# Nanobody replacements against the Marinobacter SOS cell division inhibitor

The target was the SOS cell division inhibitor from an unclassified Marinobacter.

Target sequence: MPLTLEKLDDLNDELRQALVAENWSGFSDLNSLIQPAVEGVMTSLRAGEVSPEAVQERLETLQSLCLEAQGGAERTREEARAALKDIQRNQQATRAYHNVQGGPAG

Starting nanobody, numbered sequentially rather than by an antibody scheme: QVQLVESGGGLVQAGGSLRLSCAVSGRTDSVKVSGWFRQAPGKEREFVATIFKLSGTTLYADSVKGRFTISRDTAKNMVFLQMNSLKIEDTALYYCAVITRRGYDSPSDPDDYDYWGQGTQVTVSS

Predicted starting complex, target first:
């Protein structure tokens, strides 16, 4: 598994823990790691090092966590909204890679 | 794949301090959470403190908050527990533990920890 995918998994785990603990300042501190982690997995996707399915699964998890955080503290909510915009753009890009790599091999 | 060795336990008077160390070896890059637990005779193993890999965020049991501090030296693969203002009820066997699997549920639940040290005894006397 590429290091970029592992980093996104670790981030999702810690975001979930911050969410469960209602640690909004901890969630906010982790927000700064979101954009670099997503850019890293998109680079791996473009290089063919990871499947679009693996990337999409993790971006969906990240989106879920950020959406749930929007119901928390006002400051975390504002930061989560900006992060959600980025994630949604990259989810659209990942879906495009499914179309390029699609079709069964006969 | 991960081995943990605790040290620093001993006998100390109430109000005193001790510092526990945990040397982590093996596949140390797989460690996602490090924690300390303790077990007094006749009791279940109880959460003490934890530290997360990415954020460095710490979590403490209410009974030790303000008196104990978990810290780490990532370059040396060491985890520490500084115990101040010790009380008789802190007497226990102290375990270092780590989580290496993804998707762990709770860092305060010993069932989520997959590698454990053998423990170091802390005895607090009046």
């Amino acid at each position: 598994m590429p290091l970029t995918l592992e980093k996104l998994d670790d981030l999702n785990d810690e975001l979930r823990q911050a969410l469960v603990a209602e640690n909004w300042s901890g969630f906010s501190d982790l927000n700064s790691l979101i954009q670099p982690a997503v850019e890293g997995v998109m680079t791996s996707l473009r290089a063919g090092e990871v499947s679009p399915e693996a990337v999409q699964e993790r971006l969906e998890t990240l989106q879920s966590l950020c959406l749930e955080a929007q119901g928390g503290a006002e400051r975390t909510r504002e930061e989560a909204r900006a992060a959600l915009k980025d994630i949604q753009r990259n989810q659209q890009a990942t879906r495009a890679y499914h179309n390029v790599q699609g079709g069964p091999a006969g | 794949q991960v081995q943990l060795v605790e040290s620093g336990g001993g006998l100390v008077q109430a109000g005193g301090s001790l510092r526990l160390s945990c040397a982590v070896s093996g596949r140390t890059d797989s460690v996602k959470v490090s924690g300390w637990f303790r077990q007094a005779p006749g009791k279940e193993r109880e959460f003490v403190a934890t530290i997360f890999k990415l954020s460095g965020t710490t979590l403490y049991a209410d009974s030790v908050k303000g008196r104990f501090t978990i810290s780490r030296d990532t370059a040396k693969n060491m985890v520490f527990l500084q115990m101040n203002s010790l009380k008789i009820e802190d007497t226990a066997l102290y375990y270092c533990a780590v989580i290496t699997r993804r998707g762990y549920d709770s860092p305060s639940d010993p069932d989520d920890y997959d590698y454990w040290g053998q423990g170091t005894q802390v005895t607090v006397s009046s």

Every structure and binding effect here was computed, not measured.

## K32R, T57S and G103Y

In the starting nanobody, the first baseline, K32 in CDR1 formed a salt bridge with target D10. T57 in CDR2 grazed target N23, and G103 in CDR3 made a backbone hydrogen bond to target D13. Replacing all three was predicted to weaken binding greatly. No reliable pose emerged. Tyrosine may have been too bulky for the glycine's place, though its effect was not isolated.

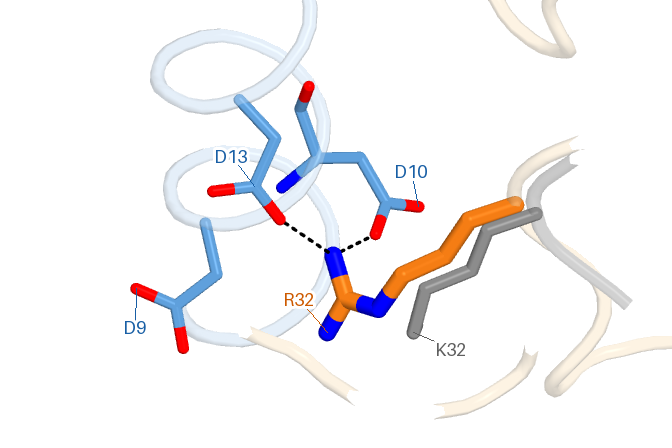
K32R near target D9, D10 and D13, with the old side chain gray, the new one orange and target residues blue. These views use one predicted model apiece and draw its polar contacts as dashes; the description keeps to bonds found in a majority of the models.

## T57H and Y104S

Besides the peripheral T57, this candidate changed Y104 in CDR3, which lay against target D13 and Q17 and made backbone hydrogen bonds to R16 and Q17. The pair was predicted to diminish binding sharply. The nanobody could not be placed with confidence, perhaps because serine could not cover the helix surface as a ring did.

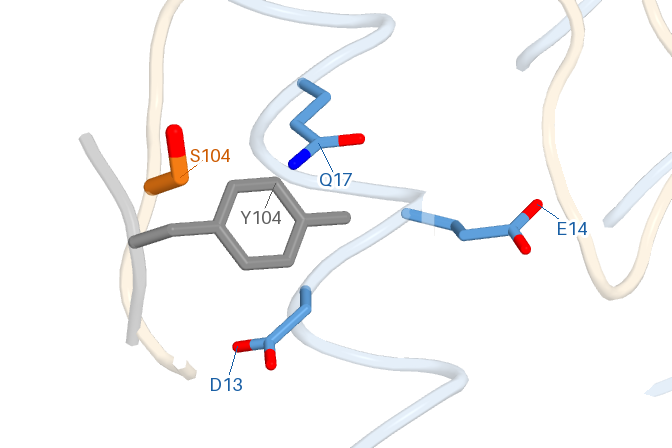
Y104S beside target D13, E14 and Q17.

## K53S and Y104P

K53 in CDR2 had a salt bridge to target D10 and a backbone hydrogen bond to E14. Serine there, with proline replacing the Y104 ring, was predicted to weaken binding severely. S53 only brushed target E14, and P104 held no steady contact. Binder R102 gained a salt bridge to target D13 and no longer sat near target R58, apparently too little compensation.

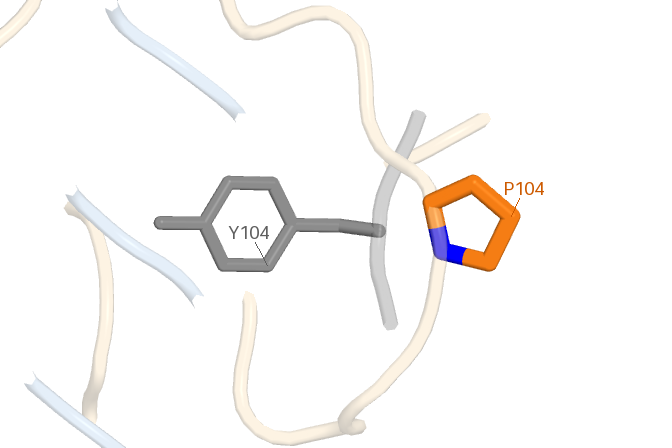
Y104P, with the old binder laid onto the new pose.

## K32H, R102K and S106R

K32 paired with target D10, while S106 in CDR3 skimmed target Q17. R102 packed against target D9 and formed a salt bridge with it, but also lay near the like charge of target R58. The three replacements were predicted to diminish binding heavily. The pose was unresolved; mostly neutral histidine would plausibly be a poorer partner for D10.

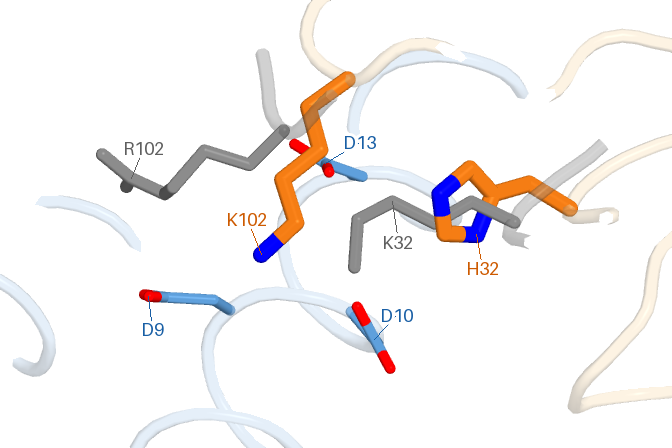
R102K and K32H with target D9, D10 and D13.

## S55D and R102Y

S55 in CDR2 hydrogen-bonded to target E14 and rested on L30, and R102 paired with target D9. This candidate was predicted to weaken binding greatly. It had no dependable pose, but placing aspartate beside a glutamate and a leucine probably brought repulsion and a cost for burying charge.

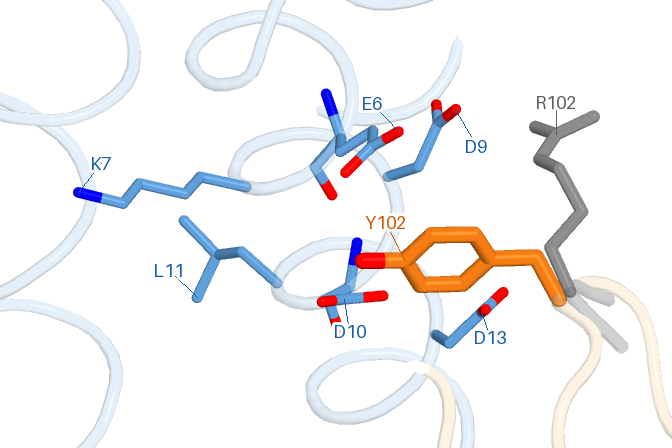
R102Y laid onto the earlier design's pose, near target residues including D9, D10 and D13.

## F52K, R102Y and S106N

F52 in CDR2 packed against target E14 and Q17. Changing it along with R102 and S106, the neighbors of target D9 and Q17 respectively, was predicted to diminish binding steeply. No trustworthy complex resulted. Lysine may have been a poor substitute for a nonpolar packing surface, although any of the three could have contributed.

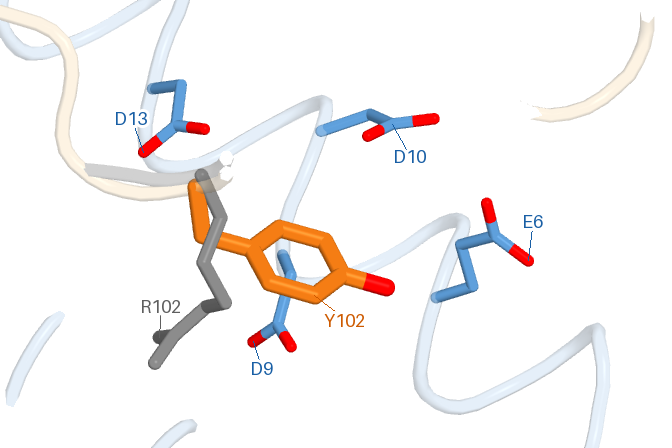
R102Y beside target E6, D9, D10 and D13.

## F52W and Y104Q

Both binder rings, F52 and Y104, leaned on target Q17. Enlarging the first and swapping the second for glutamine was predicted to weaken binding drastically. With the pose uncertain, crowding at 52 and lost ring packing at 104 were both possible explanations.

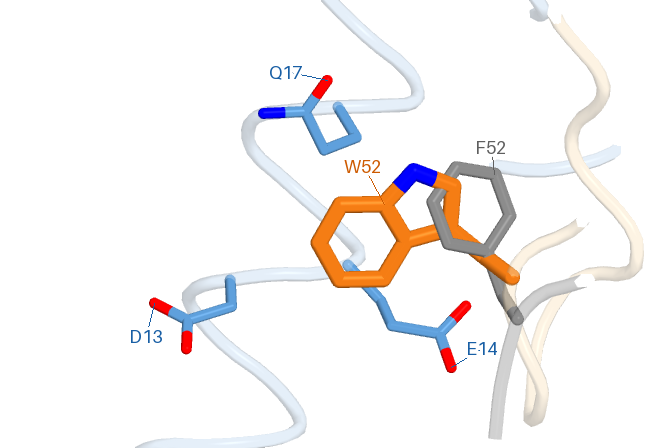
F52W near target D13, E14 and Q17.

## L54N, Y104T and S106T

L54 in CDR2 nestled against target D10, L11 and E14, with a backbone hydrogen bond to E14. Y104 and S106 both reached target Q17. Together, these replacements were predicted to diminish binding greatly. No clear pose formed, possibly because two substantial packing groups had become smaller and polar.

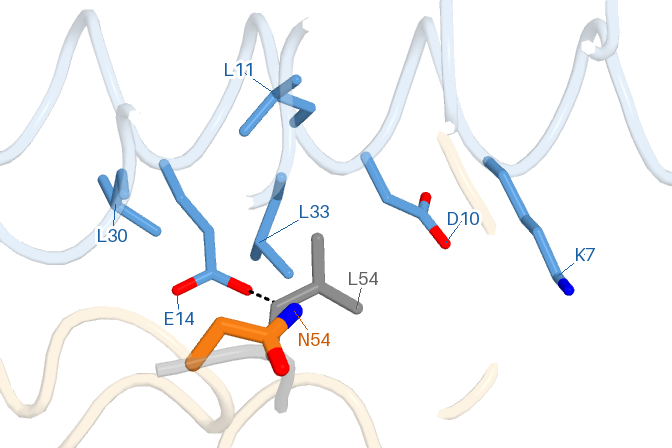
L54N among target K7, D10, L11, E14, L30 and L33.

## Y104F and S106T

This candidate removed the hydroxyl from Y104, which contacted target D13, R16 and Q17, and added a methyl to S106 beside target Q17. It was predicted to weaken binding, though less severely than the preceding candidates.

F104 still lay on target Q17 but lost the D13 packing and both backbone hydrogen bonds, and T106 made no lasting contact. Binder R102 again gained a salt bridge to target D13 and lost its proximity to R58. The hydroxyl may have helped seat the loop, but threonine could also have shifted it.

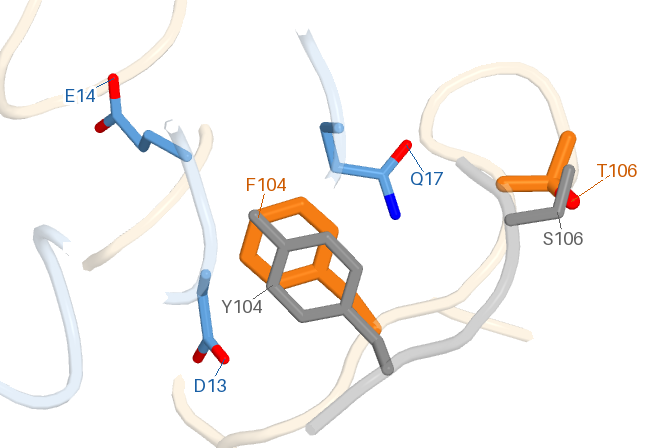
Y104F and S106T with target D13, E14 and Q17.

## K32R, T57S, R102A and S106P

The baseline was still the starting nanobody, with K32 paired to target D10 and R102 paired to target D9 near R58. T57 and S106 lightly touched target N23 and Q17, respectively. These four replacements were predicted to boost binding, and the candidate became the baseline.

R32 kept the D10 salt bridge. The others made only glancing contacts: S57 with target N23 and G26, A102 with D13, and P106 with Q17 and V20. Binder D105 lost its backbone hydrogen bond to target Q17. Relief from R58 repulsion may have outweighed the lost D9 bridge, though no replacement could be credited alone. The presence of K32R and T57S here also cast suspicion on G103Y in the first candidate.

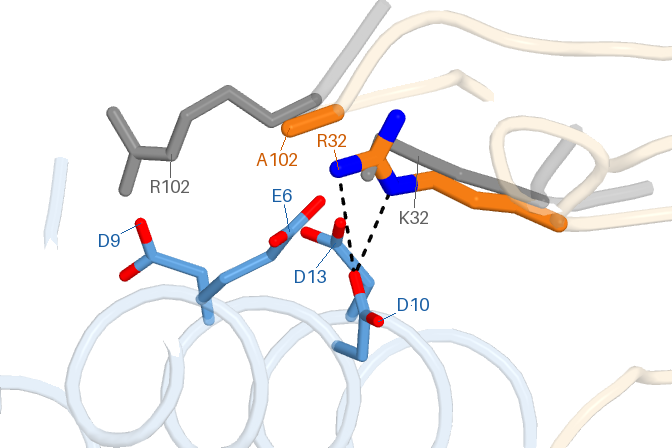
K32R and R102A near target E6, D9, D10 and D13.

## F52L, K53P, S55G and P107V

In the new baseline, F52, K53 and S55 all contacted target E14, K53 also paired with D10, and P107 grazed target Q17. This set was predicted to diminish binding sharply. The pose could not be established. Proline removed a positive charge and a backbone NH, while glycine added flexibility, so CDR2 may have lost its fit.

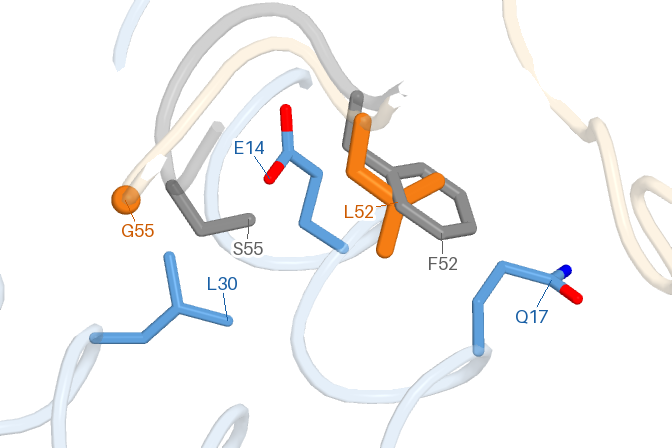
S55G and F52L laid onto the earlier design's pose, with target E14, Q17 and L30.

## L54I and Y104Q

L54 sat against target D10, L11 and E14, and Y104 against D13 and Q17. Isoleucine and glutamine in their places were predicted to weaken binding severely. No reliable contacts could be read. Losing the ring might have sufficed, so tolerance for isoleucine remained an open question.

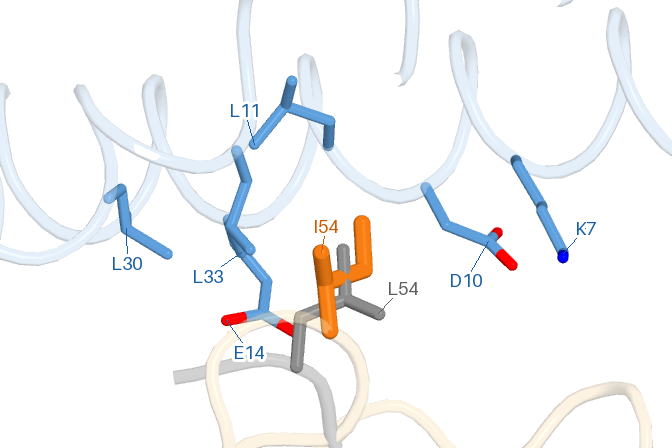
L54I among target K7, D10, L11, E14, L30 and L33.

## G103I and Y104H

Between them, binder G103 and Y104 made backbone hydrogen bonds to target D13, R16 and Q17. Replacing both was predicted to diminish binding greatly. The placement was uncertain. A branched residue may have disfavored the backbone shape that glycine allowed, and histidine offered a smaller, more polar ring.

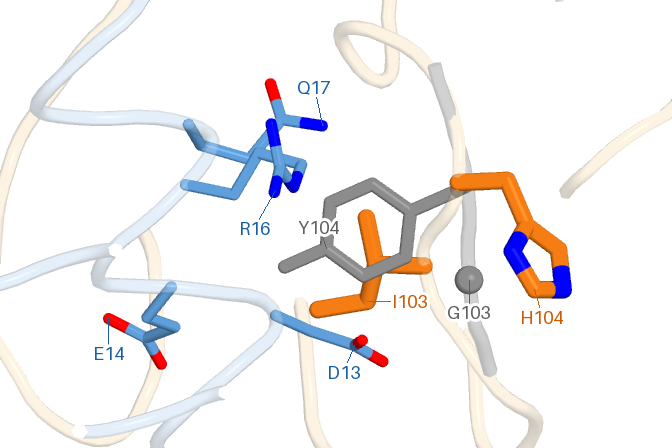
Y104H and G103I beside target D13, E14, R16 and Q17.

## L54G and Y104S

This candidate trimmed the binder side chains covering target L11 and E14 on one side, and D13 and Q17 on the other. Doing so was predicted to weaken binding drastically. No convincing pose remained, probably because both loops had given up packing surface.

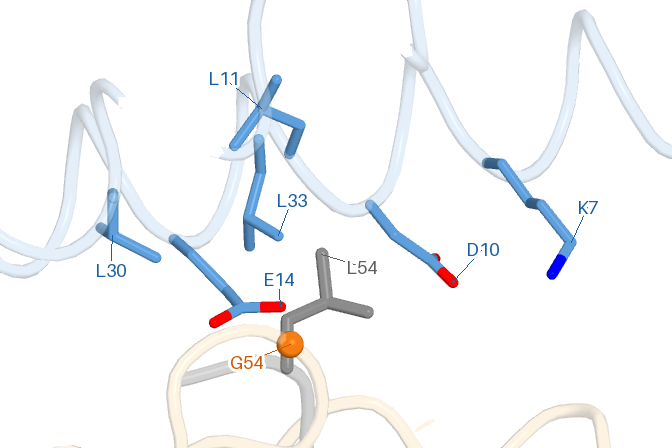
L54G with target K7, D10, L11, E14, L30 and L33.

## F52L, K53P, Y104F and D105S

F52 and Y104 packed against target Q17, which D105 only brushed, and K53 engaged target D10 and E14. The combination was predicted to diminish binding heavily. It gave no dependable pose. K53P and Y104F had each appeared in earlier setbacks, making them reasonable but unproven suspects.

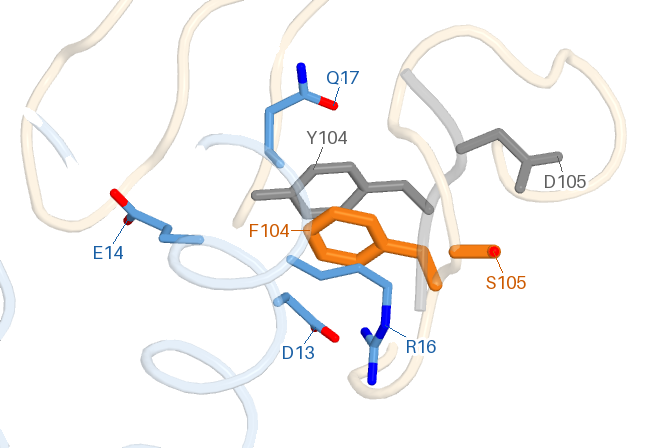
Y104F and D105S near target D13, E14, R16 and Q17.

## F52L, S55V and A102S

F52 rested on target E14 and Q17, S55 hydrogen-bonded to E14 beside L30, and A102 skimmed D13. This candidate was predicted to strengthen binding and took over as the baseline.

L52 kept both packing partners. V55 gave up the E14 hydrogen bonds and packed against target D29 and L30, while S102 grazed target D9 and D13. Binder Y104 lost its backbone hydrogen bond to target R16. Valine plausibly suited the nonpolar surface at L30 better than serine, although the gain belonged to the set. F52L had appeared in two setbacks, both with K53P, a reminder that a combination can hide an acceptable replacement.

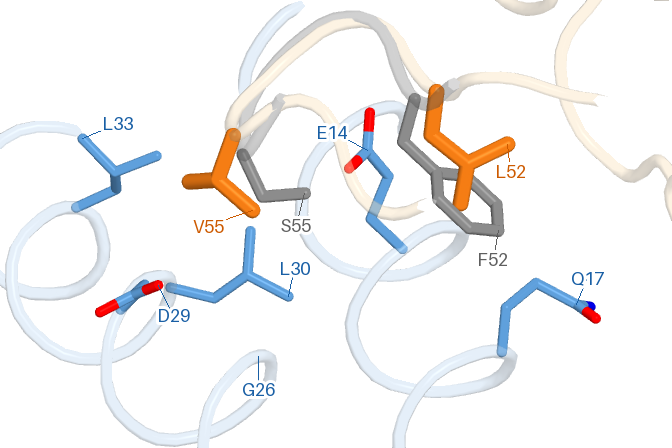
S55V and F52L with target E14, Q17, G26, D29, L30 and L33.

## P106S and P107Q

In this baseline, P106 lightly touched target Q17 and P107 packed against it. Restoring serine at 106 and introducing glutamine at 107 was predicted to boost binding, and both were kept.

S106 still only grazed target Q17, while Q107 kept the packing and added a backbone hydrogen bond to it. Two other backbone hydrogen bonds returned, from binder Y104 to target R16 and from binder D105 to target Q17. Removing consecutive prolines may have freed CDR3 to settle along the helix.

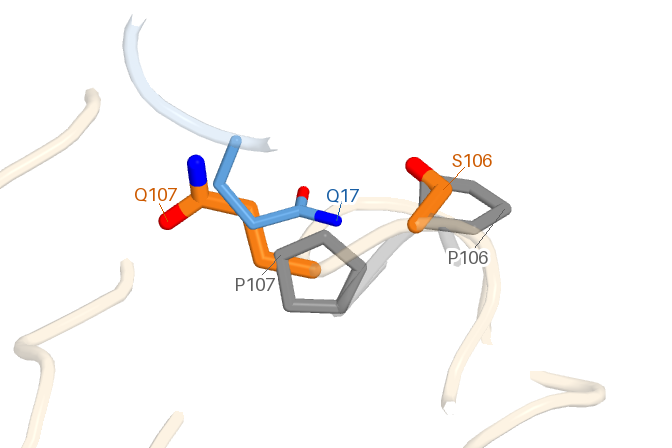
P107Q and P106S beside target Q17.

## The resulting design and the target's preferences

That last candidate was the best overall. Its net replacements, K32R, F52L, S55V, T57S, R102S and P107Q, were predicted to strengthen binding greatly over the start, with a confidently modelled interface.

Final sequence: QVQLVESGGGLVQAGGSLRLSCAVSGRTDSVRVSGWFRQAPGKEREFVATILKLVGSTLYADSVKGRFTISRDTAKNMVFLQMNSLKIEDTALYYCAVITRSGYDSQSDPDDYDYWGQGTQVTVSS

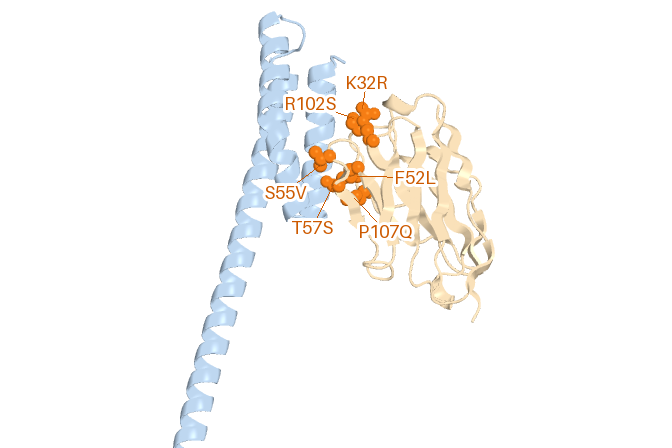
The final complex, with the target pale blue, the binder pale orange and side chains that differ from the start as orange spheres.

The predictions favored positive side chains at binder positions 32 and 53, both paired with target D10. They also favored aliphatic packing from CDR2: L52 against target E14, L54 across D10, L11, E14, L30 and L33, and V55 against D29 and L30.

In CDR3, they favored glycine at 103, tyrosine at 104 and a loop able to make backbone hydrogen bonds to target D13, R16 and Q17, as it did with D105, S106 and Q107 in place. A small neutral residue sufficed at 102, where the salt bridge to target D9 appeared dispensable.

The predictions argued against replacing binder K53, L54, G103 or Y104, since every candidate that did so was expected to bind more weakly. Histidine at 32, lysine or tryptophan at 52, aspartate or glycine at 55 and tyrosine at 102 also appeared only in setbacks. All were tested in combinations, so these cautions remained inferences.